The target was a bacterial RadC-like JAB domain-containing protein: MFELKFEDKVKVWKDLRTNLETHPRPFEALLHFVSKLPRSSSKTNAWDPKAKIEPWHLIEKDAFTEYEIAQLTAYTLQLTDRFCSSQIEIHISKETKKSILLYLVTVDNFIVIGYNNGITTVEELPTTVVSQKIYKMPTLN

The starting antibody Fv, with each chain numbered sequentially: VH: QVQLVESGGGLVKPGGSLRLSCAASGFTFDDYVMTWIRQAPGQGLEWVSYIFVTGNWTYYADSVKGRFTISRDNAKNSLFLQMNSLRVEDTAVYYCARDDLDTGLDVWGQGTTVTVSS VL: DIQMTQSPSSLSASVGDRVTITCRASQSIYDYLNWYQQKPGKAPKLLIYAASNLQSGVPSRFSGSGSGTDFTLTISSLQPEDFATYYCQQVKDSPKTTFGQGTRLEIK

In silico complex, binder last:
Amino acid sequence: MFELKFEDKVKVWKDLRTNLETHPRPFEALLHFVSKLPRSSSKTNAWDPKAKIEPWHLIEKDAFTEYEIAQLTAYTLQLTDRFCSSQIEIHISKETKKSILLYLVTVDNFIVIGYNNGITTVEELPTTVVSQKIYKMPTLN
Amino acid sequence: QVQLVESGGGLVKPGGSLRLSCAASGFTFDDYVMTWIRQAPGQGLEWVSYIFVTGNWTYYADSVKGRFTISRDNAKNSLFLQMNSLRVEDTAVYYCARDDLDTGLDVWGQGTTVTVSS
Amino acid sequence: DIQMTQSPSSLSASVGDRVTITCRASQSIYDYLNWYQQKPGKAPKLLIYAASNLQSGVPSRFSGSGSGTDFTLTISSLQPEDFATYYCQQVKDSPKTTFGQGTRLEIK
């Protein structure tokens, strides 16, 4: 995707959303997609809610910060019929044992996407991972 | 020609260690989740371990958790299983398998035999 | 964990027979079920994915059906090369996955 023109990026992203509608492993398919995206060492002020980027501007980018990956993950789910009514949240969390920040996406307070670049559950998430900021995505009815 | 080839099996005493390798060819290795599946003599298939395309997300069957470590080197098209604290019940043929998320385990190696015996 | 139970454990059949093998999940797995064939001394081969989709290169005499908890693999006209052990696999719980115990199909 990162080597494509904007029109082609939009089509690839739409094809992903269409595939997620009936996919037996939708969160793995989504994680697979975002794991292939180029990463940026640039900083995004994830703590500033006014720095929120619109979905279409986000997919136009050539490289993504870890926070932008979480945003794209959340938007991708939000823009499917399958997950548009789900409770989707972006958590800026701290792994207190390692003193690092994590950018996690939760679905229905059950699925956690992005922990160790993988998928886990809220129940299985270590208690040393403490949410510092929560952005709740609006439901799209 | 899409191919997976396991190696590193052998005879080992209980408590010992063994490292399995899986060499991939004919496809873009870093596009695929990889798994280890084992089959004890005369028994069915048992999933052992899972590693995501990046190598950073791993998952293990309860029977091997804490003893086995899956890893991959995407630059060398290679998958590994480090097996420590081996037990007699780990005796099996070990297969590496490619996981096509849209279908299933669509490519398997020939298997490598691990025998854990006194 | 989701348990997968196959029936029968083994059966004998003749070339040309219609054969049916069943697989039951301990809870609904929707259609997230795969079927594999394994011949002695060889690795398993993917036959069916998502309960009913035929994998590329698999003969059309193989078919799959079912959803929820009950699934069926059918071979419409048994060929000599079809004598093997067949496994179902649930993928709803990925990365955890569970195989059925297998069904051995033998020459009568």

All structures and outcomes below are a model's predictions, and none has been verified by experiment.

## Mutant 1: heavy 59 and 103

Heavy Tyr59 to Ser, in CDR-H2, was paired with heavy Thr103 to Ile, in CDR-H3. Neither original residue had a steady hold on the target. By the model, the mutant was more likely to bind than the starting design, and it became the incumbent. The new side chains made no steady contact either, so the contacts did not explain the gain.

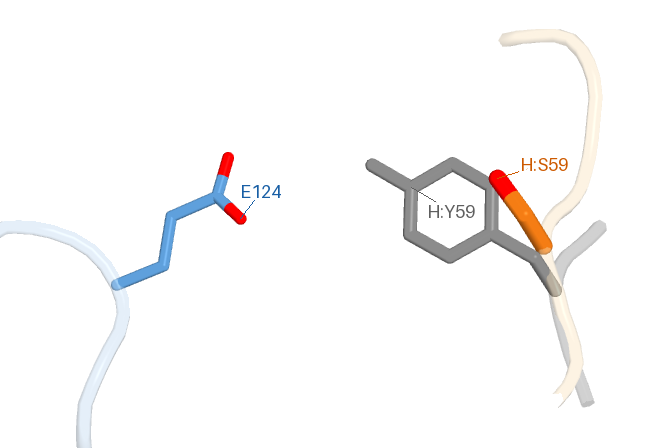
Heavy Tyr59 to Ser near target Glu124, with the old side chain gray, the new one orange and the target blue. Dashes in these pictures mark polar contacts in a single prediction; the discussion ignores those that don't recur across predictions.

## Mutant 2: light 94

Light Ser94 to Asp altered a CDR-L3 residue that hydrogen-bonded to target Arg25 and Glu28 and rested against Arg25. The model judged this mutant far less likely to bind and could not place it reliably. Aspartate might seem a good partner for arginine, but here its charge probably repelled Glu28, whereas serine's neutral hydroxyl could serve both neighbors.

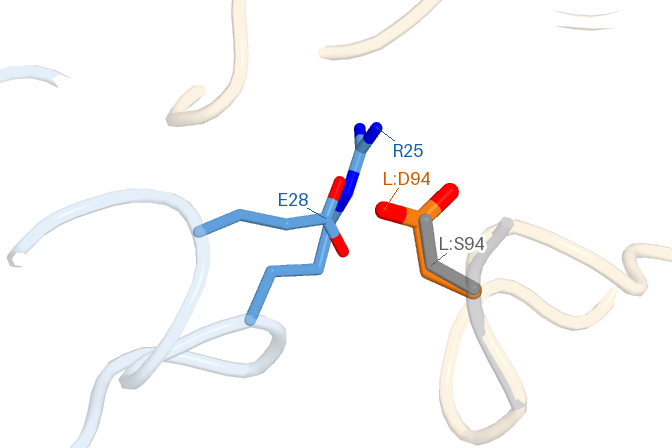
Light Ser94 to Asp, laid onto the incumbent's pose, with target Arg25 and Glu28.

## Mutant 3: heavy 50

Heavy Tyr50 to Met replaced a CDR-H2 residue that hydrogen-bonded to target Glu28. Binding became less likely, by the model. Methionine made no steady contact, although heavy Asp100 and Leu101 gained backbone hydrogen bonds to target Arg25. These apparently did not make up for the lost tyrosine hydroxyl.

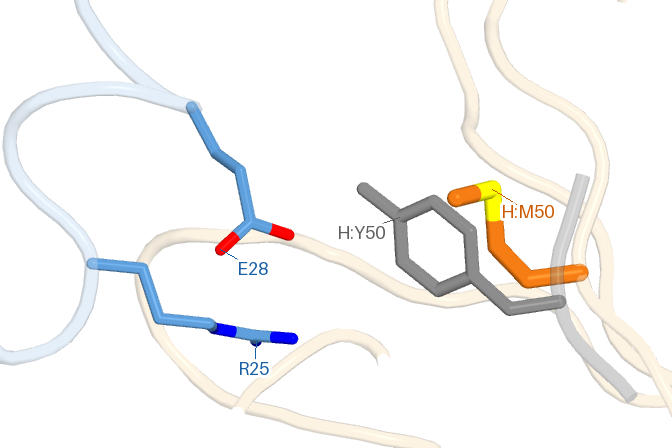
Heavy Tyr50 to Met with target Arg25 and Glu28.

## Mutant 4: light 31

Light Asp31 to Asn removed a charge from CDR-L1, at a position with no lasting target contact. The predicted chance of binding was about the same, and the incumbent stayed. Asparagine also failed to engage the target, which probably left the charge little to affect.

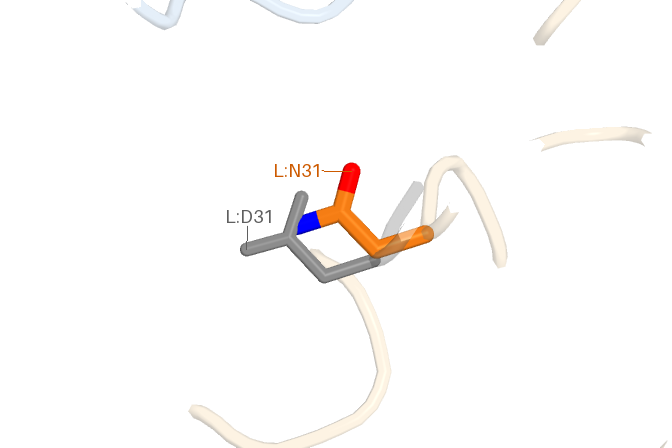
Light Asp31 to Asn, with no target residue close enough to draw.

## Mutant 5: heavy 52 and 99

Heavy Phe52 to Arg came with heavy Asp99 to Asn. The CDR-H2 phenylalanine lay against Leu31 and His32 on a target helix, and the CDR-H3 aspartate formed a salt bridge with target Arg25. The pair was far less likely to bind, by the model, and no dependable pose emerged. Either a charge on a hydrophobic patch or the loss of the salt bridge could have been responsible.

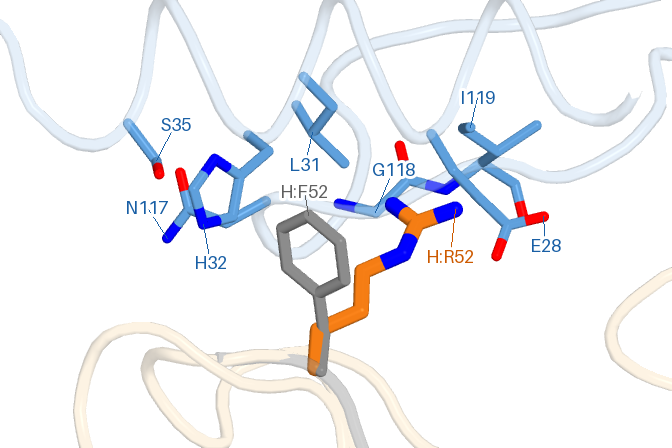
Heavy Phe52 to Arg, laid onto the incumbent's pose, with target residues including Leu31 and His32.

## Mutant 6: heavy 31 and 52

Heavy Asp31 to Leu accompanied heavy Phe52 to Thr. Asp31, in CDR-H1, made a salt bridge with target Lys36 and a backbone hydrogen bond to target His32, which Phe52 also covered. The model made binding far less likely and left the pose uncertain. Leucine could not pair with lysine and threonine offered much less surface than a ring, so both were plausible causes.

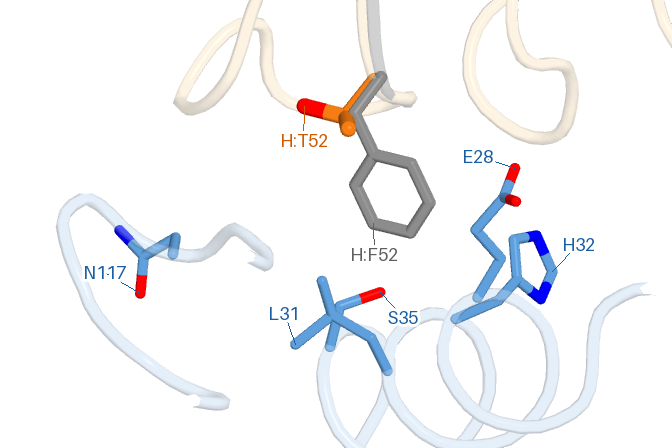
Heavy Phe52 to Thr, laid onto the incumbent's pose, with target residues including Leu31 and His32.

## Mutant 7: light 32

Light Tyr32 to Ala removed a CDR-L1 ring that leaned on the target loop at His23 and Pro24. This mutant was more likely to bind, by the model, and took over as the incumbent. Alanine still touched Pro24, and light Val91 in CDR-L3 now packed against target Arg25. The smaller side chain may have let the light chain settle more closely around this loop.

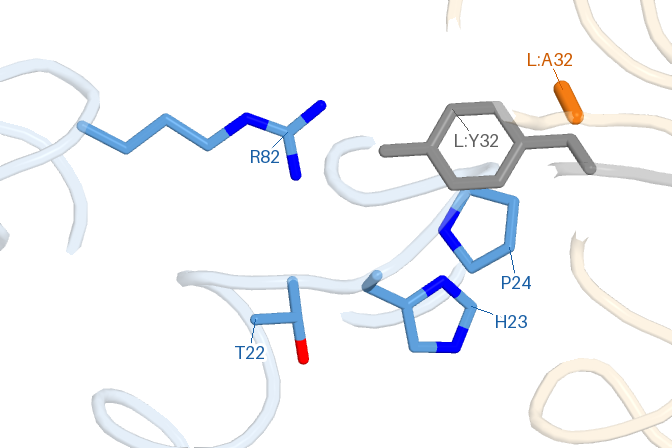
Light Tyr32 to Ala with target Thr22, His23, Pro24 and Arg82.

## Mutant 8: heavy 54

Heavy Thr54 to Asp changed a CDR-H2 residue that only grazed target Ser35. The modelled likelihood of binding was essentially unchanged, so the replacement was not kept. Aspartate hydrogen-bonded to target Asn117, but heavy Val53 lost its packing against target His32, and the two effects may have cancelled.

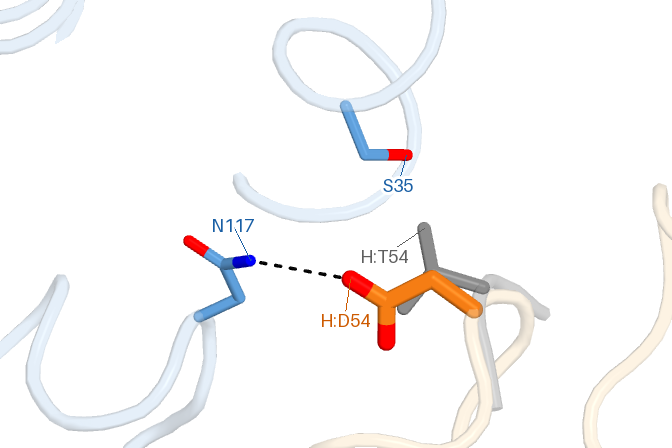
Heavy Thr54 to Asp with target Ser35 and Asn117.

## Mutant 9: heavy 53, 56, 57 and 101

The heavy replacements were Val53 to Asn, Asn56 to Ser, Trp57 to Tyr and Leu101 to Ile. In CDR-H2, Val53 touched target His32, Asn56 brushed target Asn116 and Asn117, and Trp57 spanned target Glu28, Leu31, Gly118 and Ile119. Leu101, in CDR-H3, lay against target Glu28 and His32 and made a backbone hydrogen bond to His23.

By the model, the mutant was far less likely to bind, with no trustworthy pose. Reshaping so much nonpolar surface probably spoiled the fit, though no single replacement could be blamed.

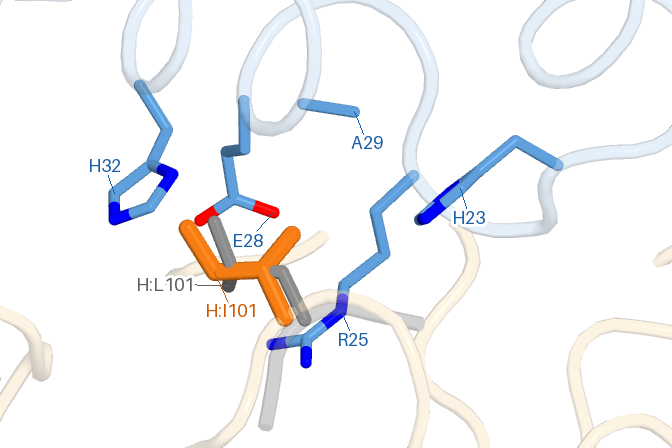
Heavy Leu101 to Ile with target His23, Arg25, Glu28, Ala29 and His32.

## Mutant 10: heavy 56 and 58, light 30 and 31

Heavy Asn56 to Arg and Thr58 to Ile, in CDR-H2, joined light Tyr30 to Arg and Asp31 to Asn, in CDR-L1. Heavy Asn56 skimmed target Asn116 and Asn117, light Asp31 skimmed target Thr22 and Pro24, and the other two had no steady contact. The model found the combination more likely to bind, making it the new incumbent.

Heavy Arg56 packed against target Asn117, while heavy Ile58 stayed out of contact. Light Asn31 hydrogen-bonded to the target's Thr22 backbone and lay against Pro24, as light Ala50 now did too. Light Arg30 sat near target Arg82, a potentially repulsive pairing. The added contacts plausibly outweighed it, but credit could not be divided. Light Asn31 had changed little in mutant 4, so any benefit probably depended on its new neighbors.

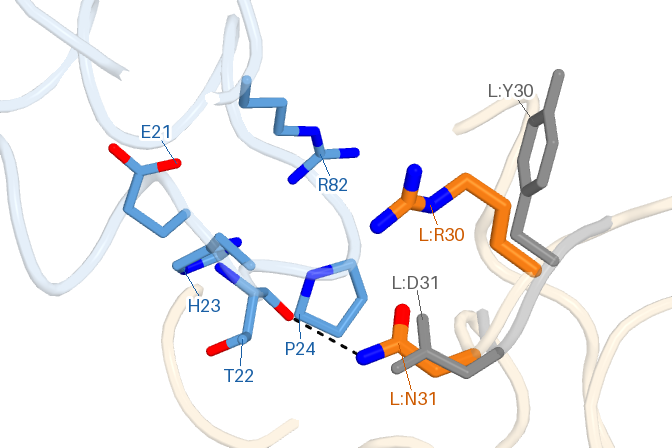
Light Asp31 to Asn and Tyr30 to Arg with target Glu21, Thr22, His23, Pro24 and Arg82.

## Mutant 11: heavy 52 and 101

Heavy Phe52 to Tyr and heavy Leu101 to Gly altered residues that both pressed on target His32, with Phe52 also reaching Leu31 and Leu101 reaching Glu28. Predicted binding became far less likely, and the model settled on no firm pose. Glycine would have left a cavity and loosened CDR-H3, while tyrosine's hydroxyl may have lacked room.

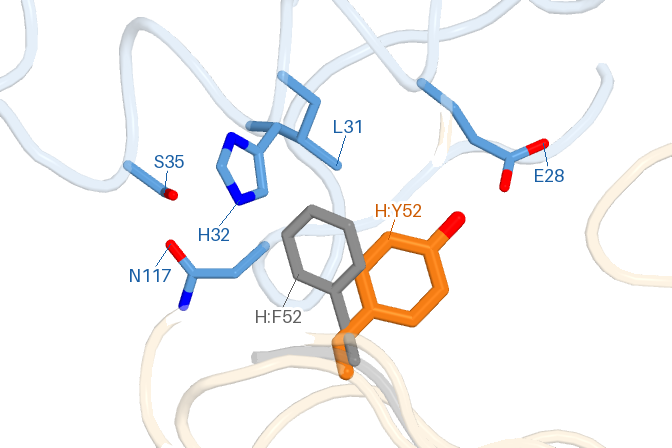
Heavy Phe52 to Tyr, laid onto the incumbent's pose, with target residues including Leu31 and His32.

## Mutant 12: heavy 102

Heavy Asp102 to Gly removed a CDR-H3 side chain from a position that hydrogen-bonded to target Asn19 and His23. This alone made the antibody far less likely to bind, by the model. Glycine scarcely reached His23, and the pose shifted. Heavy Asp30, Val53 and Arg56 lost their respective contacts with target Lys36, His32 and Asn117, suggesting that Asp102 helped orient the whole heavy chain.

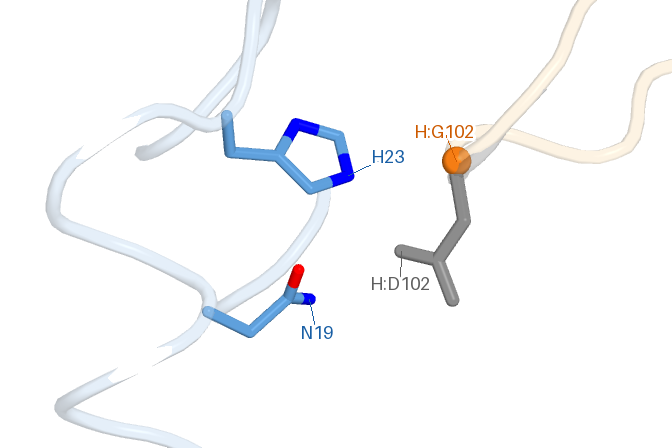
Heavy Asp102 to Gly with target Asn19 and His23.

## Mutant 13: heavy 52, 54, 56 and 99

This mutant carried heavy Phe52 to Leu, Thr54 to Arg, Arg56 to Ser and Asp99 to Arg. On the target, Phe52 had covered Leu31 and His32, Thr54 had grazed Ser35 and Asn117, Arg56 had packed against Asn117, and Asp99 had paired with Arg25. The model rated it far less likely to bind and could not position it with confidence. Turning a salt bridge into facing positive charges was one likely cause, and lost packing another.

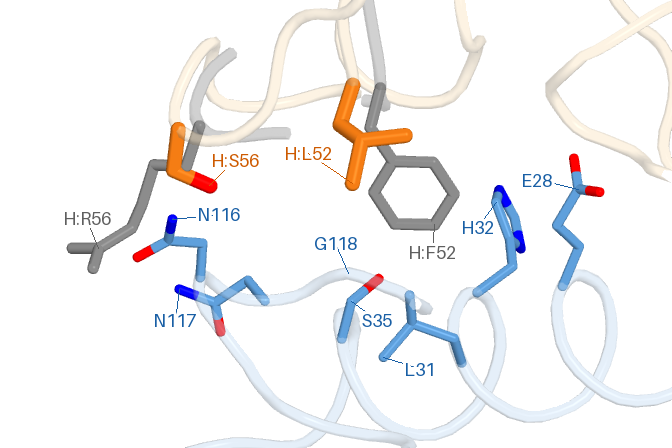
Heavy Phe52 to Leu and Arg56 to Ser, laid onto the incumbent's pose, with target residues including Leu31, His32 and Asn117.

## Mutant 14: heavy 99, 101 and 104, light 91

Heavy Asp99 to Ser, Leu101 to Met and Gly104 to Thr came with light Val91 to Ile. Target Arg25 had been paired with Asp99, flanked by Val91 and faintly touched by Gly104, while Leu101 lay on target Glu28 and His32. Binding was far less likely, by the model, and the pose was unresolved. Arg25 may have been crowded as well as deprived of its charge partner.

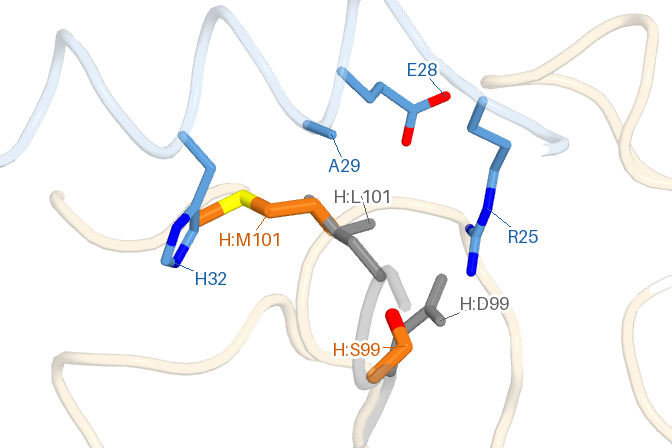
Heavy Leu101 to Met and Asp99 to Ser, laid onto the incumbent's pose, with target Arg25, Glu28, Ala29 and His32.

## Mutant 15: heavy 102 and 104, light 32 and 91

Heavy Asp102 to Gly and Gly104 to Asn were combined with light Ala32 to Asn and Val91 to Leu. Asp102 had bonded to target Asn19 and His23, Ala32 had touched target Pro24, and Gly104 and Val91 had bordered target Arg25. The model considered this mutant far less likely to bind and gave no reliable pose. Losing Asp102 had been enough in mutant 12, so the effect of the larger side chains remained unknown.

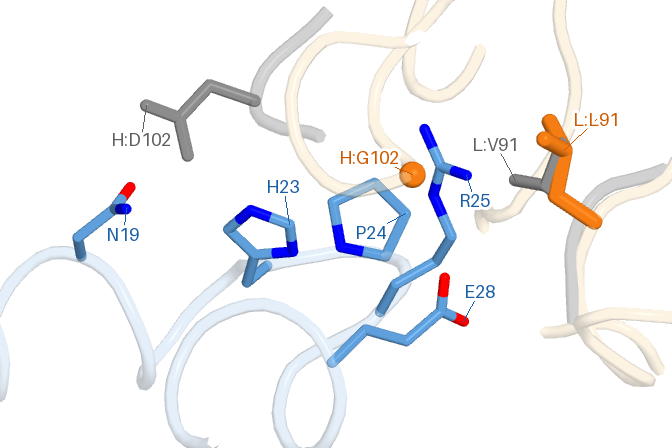
Heavy Asp102 to Gly and light Val91 to Leu, laid onto the incumbent's pose, with target Asn19, His23, Pro24, Arg25 and Glu28.

## What the predictions favor

Mutant 10 was the best overall. It carried heavy Arg56, Ile58, Ser59 and Ile103 with light Arg30, Asn31 and Ala32. By the model, it was far more likely to bind than the starting design, and its interface was predicted with confidence.

Its sequence was: VH: QVQLVESGGGLVKPGGSLRLSCAASGFTFDDYVMTWIRQAPGQGLEWVSYIFVTGRWISYADSVKGRFTISRDNAKNSLFLQMNSLRVEDTAVYYCARDDLDIGLDVWGQGTTVTVSS VL: DIQMTQSPSSLSASVGDRVTITCRASQSIRNALNWYQQKPGKAPKLLIYAASNLQSGVPSRFSGSGSGTDFTLTISSLQPEDFATYYCQQVKDSPKTTFGQGTRLEIK

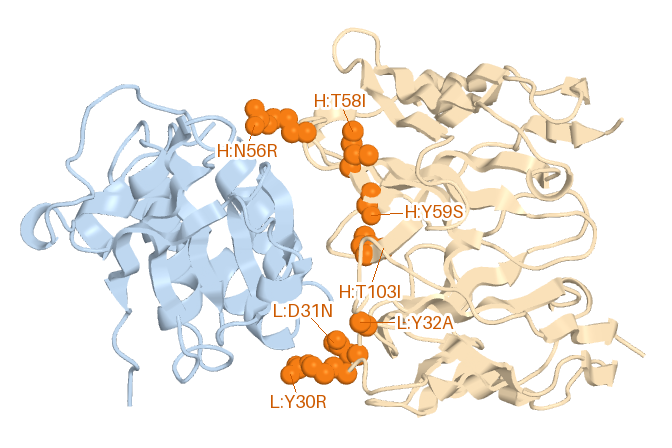
The final complex, with the target pale blue, the binder pale orange and side chains that differ from the start as orange spheres.

The predictions favored specific polar partners for this target: aspartate at heavy 102 for target Asn19 and His23, tyrosine at heavy 50 for Glu28, and neutral serine at light 94 between Arg25 and Glu28. Single replacements supported each of these. They also favored small alanine over tyrosine at light 32, beside target Pro24.

The best design retained heavy Asp99 and Asp31 opposite target Arg25 and Lys36, and nonpolar heavy Phe52, Val53, Trp57 and Leu101 over the helix bearing Glu28, Leu31 and His32. These were only replaced in combinations, so their individual importance was less certain. The edges, near target Thr22 and Asn117, allowed more variation. The changes to avoid, by the model, were adding negative charge beside target Glu28, removing the polar anchors, and reshaping several central packing residues at once.